# Fitting a minibinder to a shikimate kinase

On the surface of shikimate kinase from Bizionia, the end of an early helix lies beside the C-terminal helix. Together they present a patch of isoleucine, leucine and valine, bordered by acidic side chains and exposed backbone. An 82-residue minibinder covers this patch with its N-terminal loop and its first and third helices.

Target sequence: MNIILLGYMTSGKSIIGQKLSQILEKPFQDLDDYIEIKENMSISDIFKTRGEIYFRKIESKHLSSFLQQKDVVMSLGGGTPCYGNNMALIKQQPDALSVYLNVSVAELGNRLFLNKASRPLVSHLVSQEEVTEFVGKHIFERLNFYNQANISVNGNKTPDEIVESIILKLV

Starting binder: SSKKFNTKFLRVYKSIVDKIREDPSYYEEIIEFLEREVKRVKKENDPVDKLRYRTIKLKLLQIAEDEEFKERIRELLEELES

Backbone model:
Amino acid sequence: MNIILLGYMTSGKSIIGQKLSQILEKPFQDLDDYIEIKENMSISDIFKTRGEIYFRKIESKHLSSFLQQKDVVMSLGGGTPCYGNNMALIKQQPDALSVYLNVSVAELGNRLFLNKASRPLVSHLVSQEEVTEFVGKHIFERLNFYNQANISVNGNKTPDEIVESIILKLV
Amino acid sequence: SSKKFNTKFLRVYKSIVDKIREDPSYYEEIIEFLEREVKRVKKENDPVDKLRYRTIKLKLLQIAEDEEFKERIRELLEELES
Repeated sequence: MNIILLGYMTSGKSIIGQKLSQILEKPFQDLDDYIEIKENMSISDIFKTRGEIYFRKIESKHLSSFLQQKDVVMSLGGGTPCYGNNMALIKQQPDALSVYLNVSVAELGNRLFLNKASRPLVSHLVSQEEVTEFVGKHIFERLNFYNQANISVNGNKTPDEIVESIILKLV
Repeated sequence: SSKKFNTKFLRVYKSIVDKIREDPSYYEEIIEFLEREVKRVKKENDPVDKLRYRTIKLKLLQIAEDEEFKERIRELLEELES
């Protein structure tokens, strides 16, 4: 069985995925890392040199091959479910559980503000209130995709509590 | 299918859940198993194992109906929550 973590940027998908990997004795893999290896280029540089339309095309291609793996804990990019037919492809996977890490807008805004210099989408915003407003609007556009996950868990809890919440849903 | 619960932890976890749902006669067997595991986990002091058995505790408290059994589970597994 694959476990597929979805959620907005800074929701903790990698932290939760690595902890799940240890507890469940399954390998952890991140789609963005997989894409960077296959393209021999960072996601940031792909956006800058080839643009977003190109990136979303190769993202869908690599998502298709990434999902062929078995017994893996997977994390996806924050935008991955929201483009093309990607969410439909995720939902069609046999023997997989998709999990939305639902972190509040306020908490995401705080996390993102603390790291805004490294985040092009918000690096120009001055205040935490501006960043939080941006996050709220951006998530609102994406909720229809995230809500298609098989389960949703409260991502405002500790990493241990989040992992427990996911495991409790397995049976 | 049984293959989706194919790791050691997942097999143990599903087995305990299935036994609790099937028959209360398994309660003592489950307690005896968990007593041995608590002793092992405390000695080894592995945080990953502590989280596994805290998760088993939460699941048993969720699905078991017998209050005496639930209290025994709370007491037993509280030892791992230091």

Every structure and every effect on binding described here comes from computation, not experiment. Each candidate makes substitutions in the best design so far, and substitutions always refer to the binder.

## 1. K4R/L51Q

K4, in the binder's opening loop, only grazes target M1 and D95. L51, in helix 3, rests against target K19, I23, D160 and E164.

The K4R/L51Q form is predicted to perform far worse than the starting design, and it cannot be placed reliably on the target. Making a well-packed leucine polar is a plausible cause, though K4R may contribute.

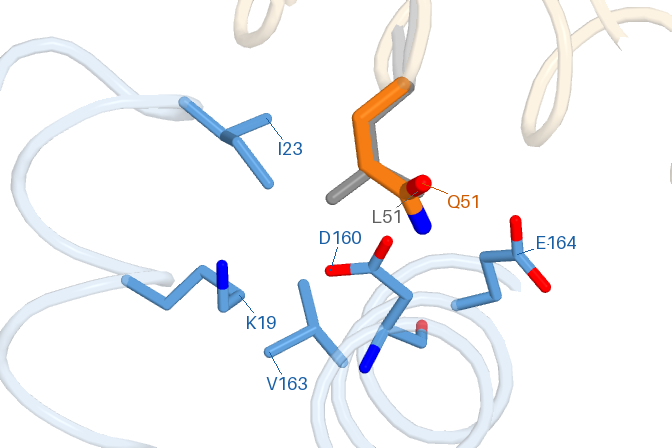
L51Q overlaid on the earlier pose, with the old side chain in gray, the new one in orange, and target K19, I23, D160, V163 and E164 in blue. In every panel, a dashed line is a polar contact in that particular model; the description keeps to bonds found in a majority of the models.

## 2. K8P

K8 sits at the start of binder helix 1 and brushes target E25. With K8P, modelled binding drops sharply.

The binder adopts a different pose, in which the proline makes no lasting contact with the target. Proline restricts the backbone, so it may redirect the neighboring loop.

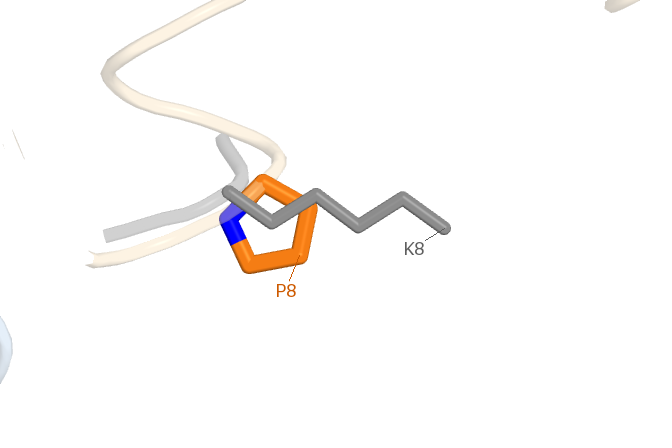
K8P, with the old binder overlaid on the new pose and no target residue near enough to draw.

## 3. R21Q

R21, at the far end of binder helix 1, just reaches the target's last residue, V171. Relative to the starting design, R21Q seems to strongly disfavor complex formation in the model.

No dependable pose emerges. Arginine might attract the target's terminal carboxylate, but so faint a contact does not explain so large a loss.

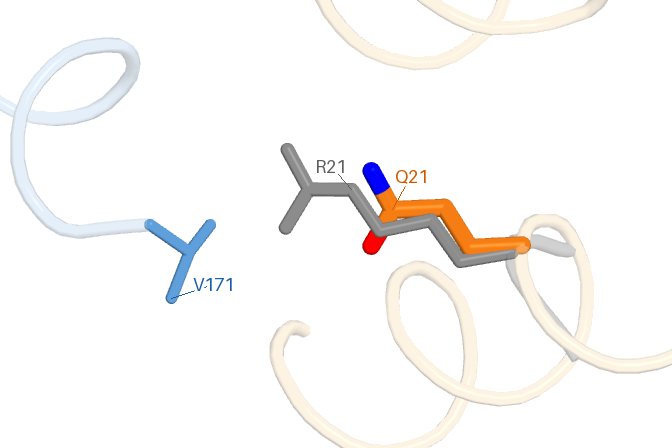
R21Q overlaid on the earlier pose, beside target V171.

## 4. K8P/T55I

This candidate replaces K8, on the fringe of target E25, along with T55, which lies in helix 3 against target E164 and I167. The double mutant is expected to bind more avidly than the starting design, and both substitutions carry forward.

I55 keeps the same partners and P8 skims target E25, while binder R52 loses its salt bridge to E25. Since K8P alone fares badly, T55I appears to make the difference, probably because isoleucine offers target I167 more nonpolar surface than threonine does.

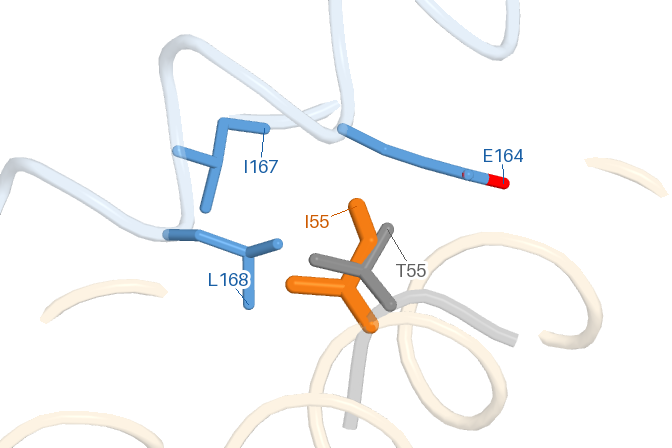
T55I with target E164, I167 and L168.

## 5. F9I/Y13F

Both aromatic residues belong to binder helix 1. F9 covers target I23 and L24 and makes a backbone hydrogen bond to E25. Y13 lies against target I167 and V171 and hydrogen-bonds to the I167 backbone.

In the prediction, this form performs far worse than the best design so far. I9 retains only target L24, and F13 only V171. Binder K59 also loses its hydrogen bonds to the target's C-terminal backbone. A smaller side chain and a missing hydroxyl may together loosen helix 1, outweighing contacts gained by binder R52 and I55.

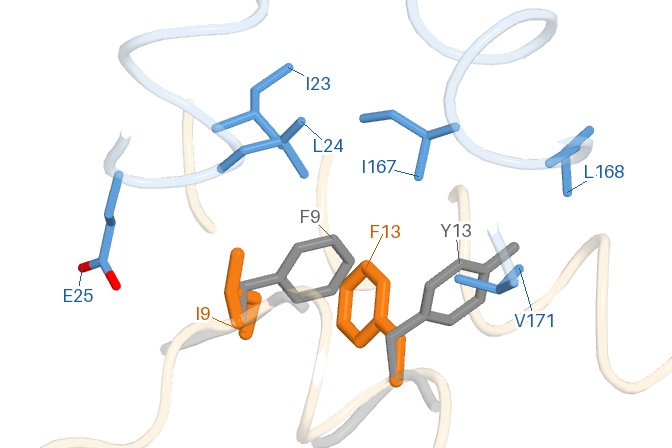
F9I/Y13F with target I23, L24, E25, I167, L168 and V171.

## 6. L51F

Binder L51 spans the two target helices, touching I23 on one and D160 and E164 on the other. With phenylalanine there, computed binding rises, and L51F is kept.

F51 holds those partners and adds target V163. The larger ring probably fills the space between the helices more fully. A preference for nonpolar bulk would also fit the poor showing of the candidate containing L51Q.

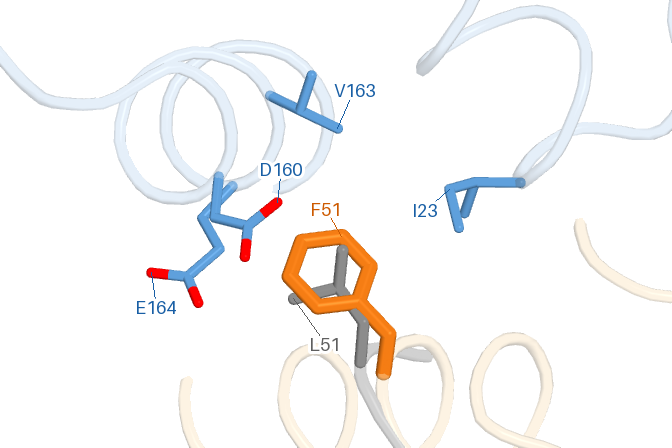
L51F with target I23, D160, V163 and E164.

## 7. I30V/E35K

I30 and E35 lie in binder helix 2, and neither has a persistent contact with the target. The pair of substitutions seems to leave modelled complex formation about where it was, and is not kept.

V30 and K35 also stay clear of the target, which likely explains why even a charge reversal matters little.

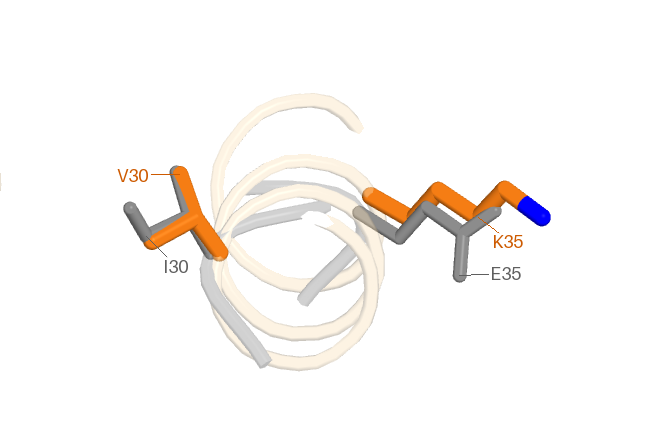
I30V/E35K, with no target residue close enough to show.

## 8. P8G/F9Q/V17I

Along binder helix 1, P8 now rests on target E25, and V17 on target V171. F9 contacts target I23, L24 and I167, with its backbone bonded to E25.

The triple mutant is predicted to bind far less avidly than the best design so far, and its position on the target is uncertain. Glycine may loosen the start of the helix while glutamine removes a hydrophobic anchor, but the individual effects cannot be separated.

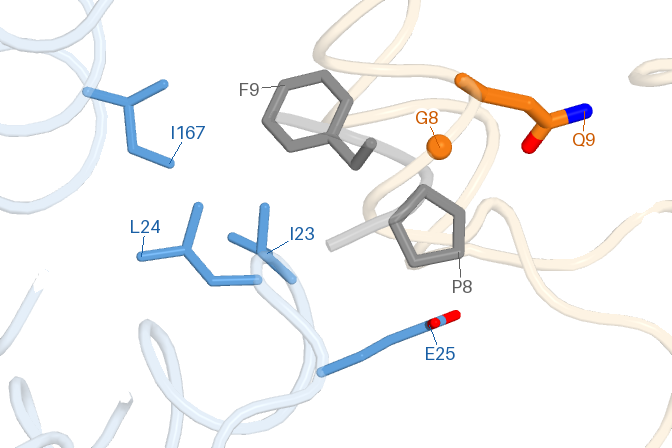
F9Q and P8G with target I23, L24, E25 and I167.

## 9. R52M/I55F

In binder helix 3, R52 hydrogen-bonds to the backbone of target Q22 and I23 and leans on I23 and E25. I55 meets target E164 and I167.

Against the target, this form is computed to perform far worse than the best design so far, with no trustworthy pose. Methionine cannot supply arginine's side-chain hydrogen bonds, and phenylalanine may be too bulky at position 55. Either could be responsible.

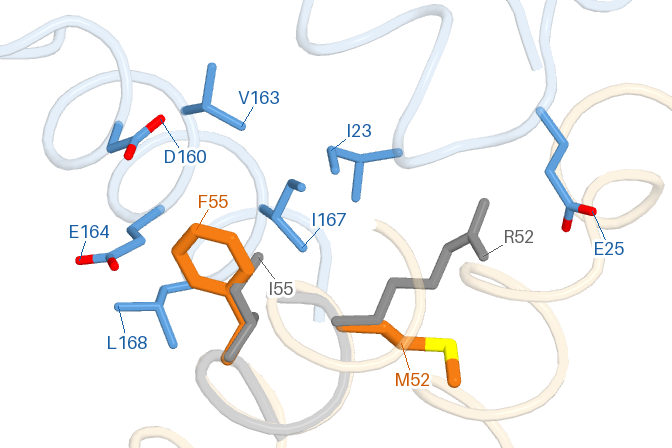
I55F and R52M overlaid on the earlier pose, near target I23, E25, E164, I167 and their neighbors.

## 10. Y13H/L58S

Y13 ties binder helix 1 to target I167 and V171, while L58 in helix 3 lies against target E164. With Y13H/L58S, binding falls steeply, according to the model.

H13 touches only target V171, probably being too short to bond to the I167 backbone. S58 gains a hydrogen bond to target E164 and contact with L168, and binder T7 picks up target L24. These gains apparently cannot offset the losses, which extend to binder F9, F51 and K59.

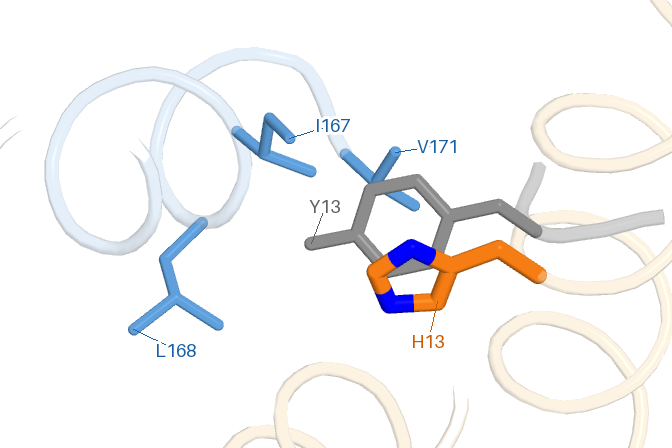
Y13H with target I167, L168 and V171.

## 11. K4T/R40K/E65D

Binder K4 now lies against target D95. R40 in helix 2 and E65 in a later loop have no regular target partners. Relative to the best design so far, this combination is predicted to favor complex formation, and all three substitutions carry forward.

T4 hydrogen-bonds to the backbone of target M1 and engages D95 through both its side chain and its backbone. A short, hydroxyl-bearing residue may pin the loop in place. That is the most visible explanation, although K4T is not tested alone.

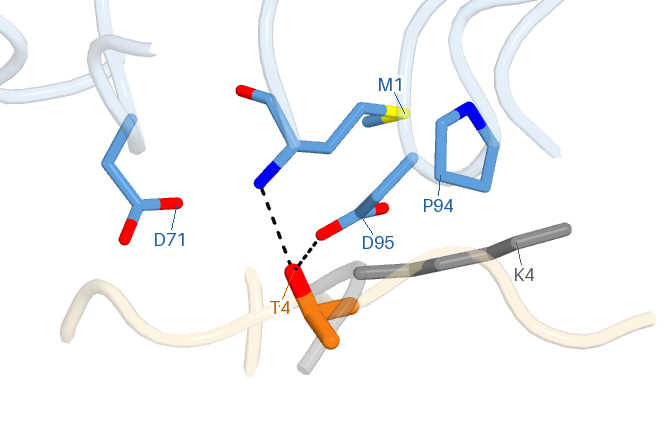
K4T with target M1, D71, P94 and D95.

## 12. L10I

L10, in binder helix 1, sits against target L24. The L10I mutant is expected to bind much less avidly than the best design so far.

I10 only brushes target L24 and L170. In the binder's loop, K3 loses target M1 and L97, and T4 loses its bond to M1. Isoleucine branches closer to the backbone than leucine, and that shape may spoil the local fit enough to shift the loop.

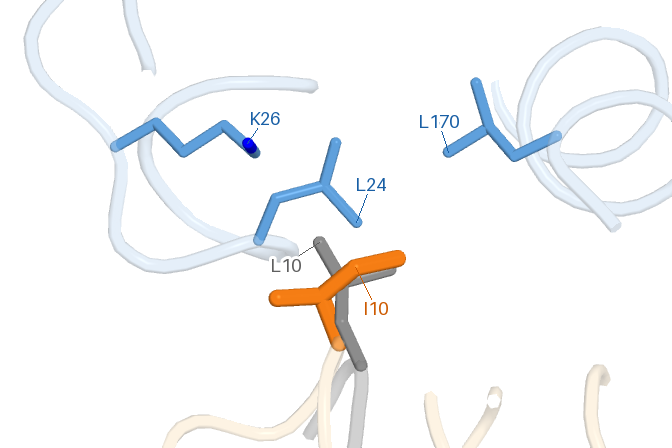
L10I with target L24, K26 and L170.

## 13. L58I

L58, in binder helix 3, contacts target E164. The L58I form performs far worse in the model than the best design so far.

I58 keeps target E164 and adds L168, and binder T7 and R52 gain contacts too. However, binder K3 loses target L97, and binder F5 loses target M1. The loop may be less well seated, but these mixed changes do not clearly explain the size of the drop.

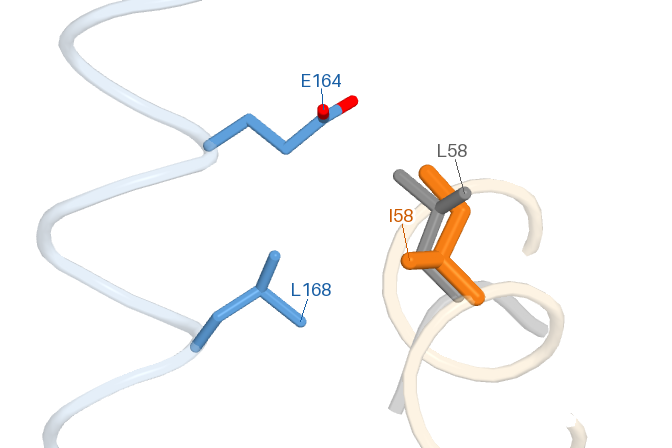
L58I with target E164 and L168.

## 14. T4R

T4 links the binder's loop to target M1 and D95 through hydrogen bonds. With arginine in its place, predicted binding drops.

R4 touches both residues and forms a salt bridge with D95, but threonine's hydrogen bonds disappear, as do the contacts of binder K3 with target M1 and L97. Close hydrogen bonding seems to be worth more here than a complementary charge on a long side chain.

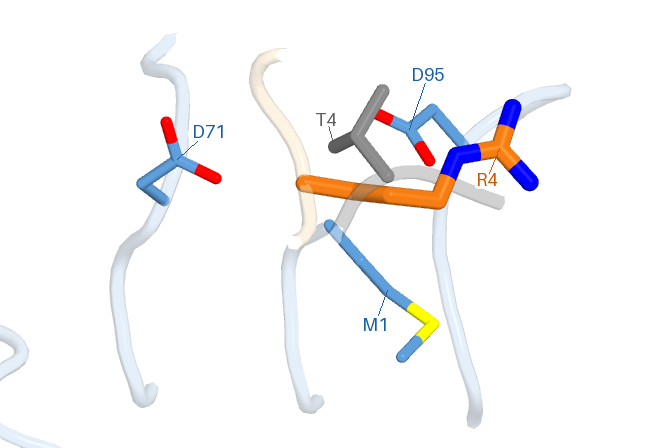
T4R with target M1, D71 and D95.

## 15. F9Y

Binder F9 sits among target I23, L24 and I167, with a backbone hydrogen bond to E25. Relative to the best design so far, F9Y seems to disfavor the modelled complex.

Y9 retains target I23 and L24 but loses I167 and the E25 bond. Binder R21 and I55 gain contacts near the target's C terminus, without making up the difference. The added hydroxyl probably fits poorly in these nonpolar surroundings.

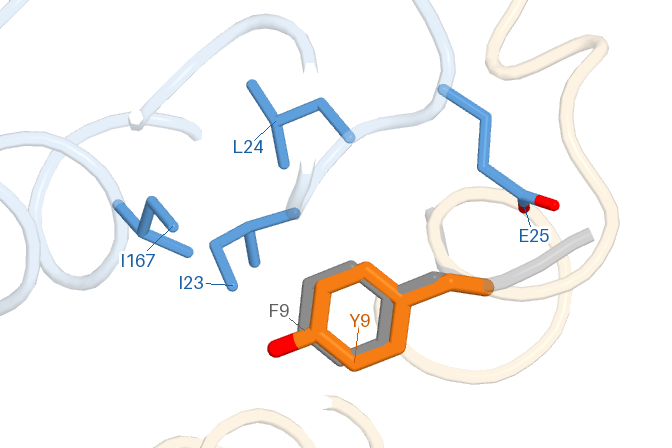
F9Y with target I23, L24, E25 and I167.

## 16. T4V/V48M

Binder T4 bonds to target M1 and D95, and V48, early in helix 3, touches target Q22. The double mutant is predicted to bind far less avidly than the best design so far.

M48 adds target I23, while V4 touches target D95 without hydrogen bonding. Binder K3, F5 and F9 also lose contacts. Valine has roughly threonine's shape but no hydroxyl, which suggests that this group matters, though V48M may share the blame.

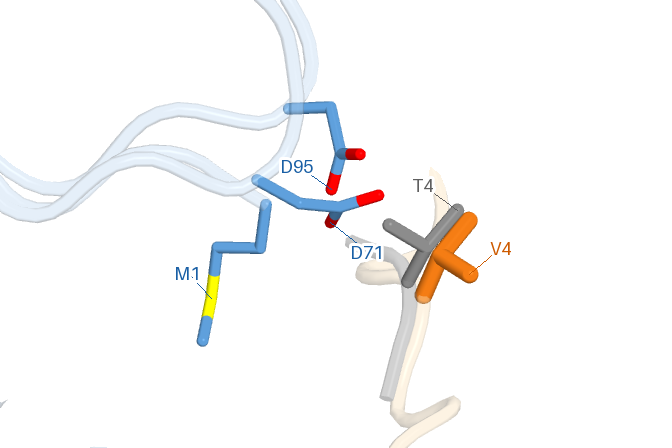
T4V with target M1, D71 and D95.

## 17. F9M/R21H

F9 holds one end of binder helix 1 against target I23, L24 and I167. At the other, R21 lightly touches target V171.

This form is predicted to perform far worse than the best design so far, and no reliable pose is found. Flexible methionine may be a poor stand-in for a flat ring, but R21Q alone is also costly, so either substitution could be the cause.

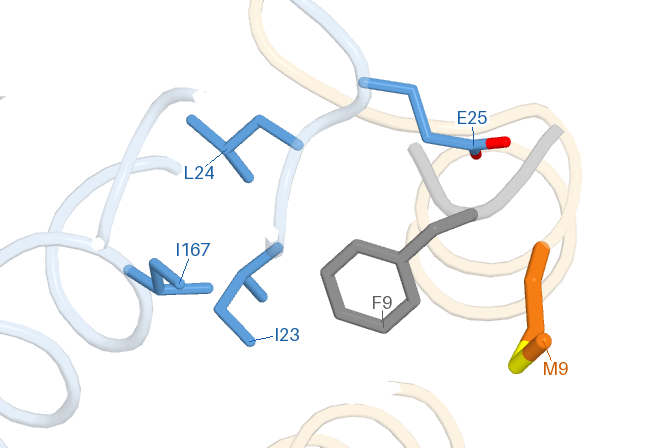
F9M overlaid on the earlier pose, with target I23, L24, E25 and I167.

## What this target wants from a binder

The best design overall is candidate 11, which carries K4T/K8P/R40K/L51F/T55I/E65D. It is predicted to bind far better than the starting design, and its interface is modelled with confidence.

Final binder: SSKTFNTPFLRVYKSIVDKIREDPSYYEEIIEFLEREVKKVKKENDPVDKFRYRIIKLKLLQIADDEEFKERIRELLEELES

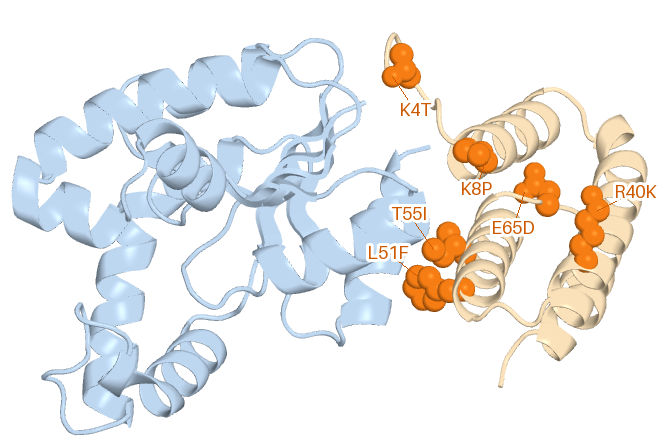
The whole final complex, with the target in pale blue, the binder in pale orange, and side chains that differ from the start as orange spheres.

The predictions favor a closely fitted hydrophobic center. Binder F9 and L10 cover the patch around target L24, F51 bridges target I23 and V163, and I55 meets target I167. Shape appears to count as much as hydrophobicity, since leucine is strongly preferred to isoleucine at binder positions 10 and 58.

Around that center, the favored design uses hydrogen bonds to the target's backbone: binder Y13 to I167, R52 to Q22 and I23, and K59 to L168 and V171. Binder R54 adds a salt bridge to target E164, although neither it nor K59 is varied here. At binder position 4, the predictions favor a small hydroxyl-bearing side chain that can reach target M1 and D95.

The modelled results argue against replacing F9, giving up the hydrogen bonding of T4, Y13 or R52, or introducing P8 without I55, though some of that evidence comes from combined substitutions. They also favor keeping R21, despite its faint contact. The tested positions in helix 2, away from the target, appear the most tolerant of change.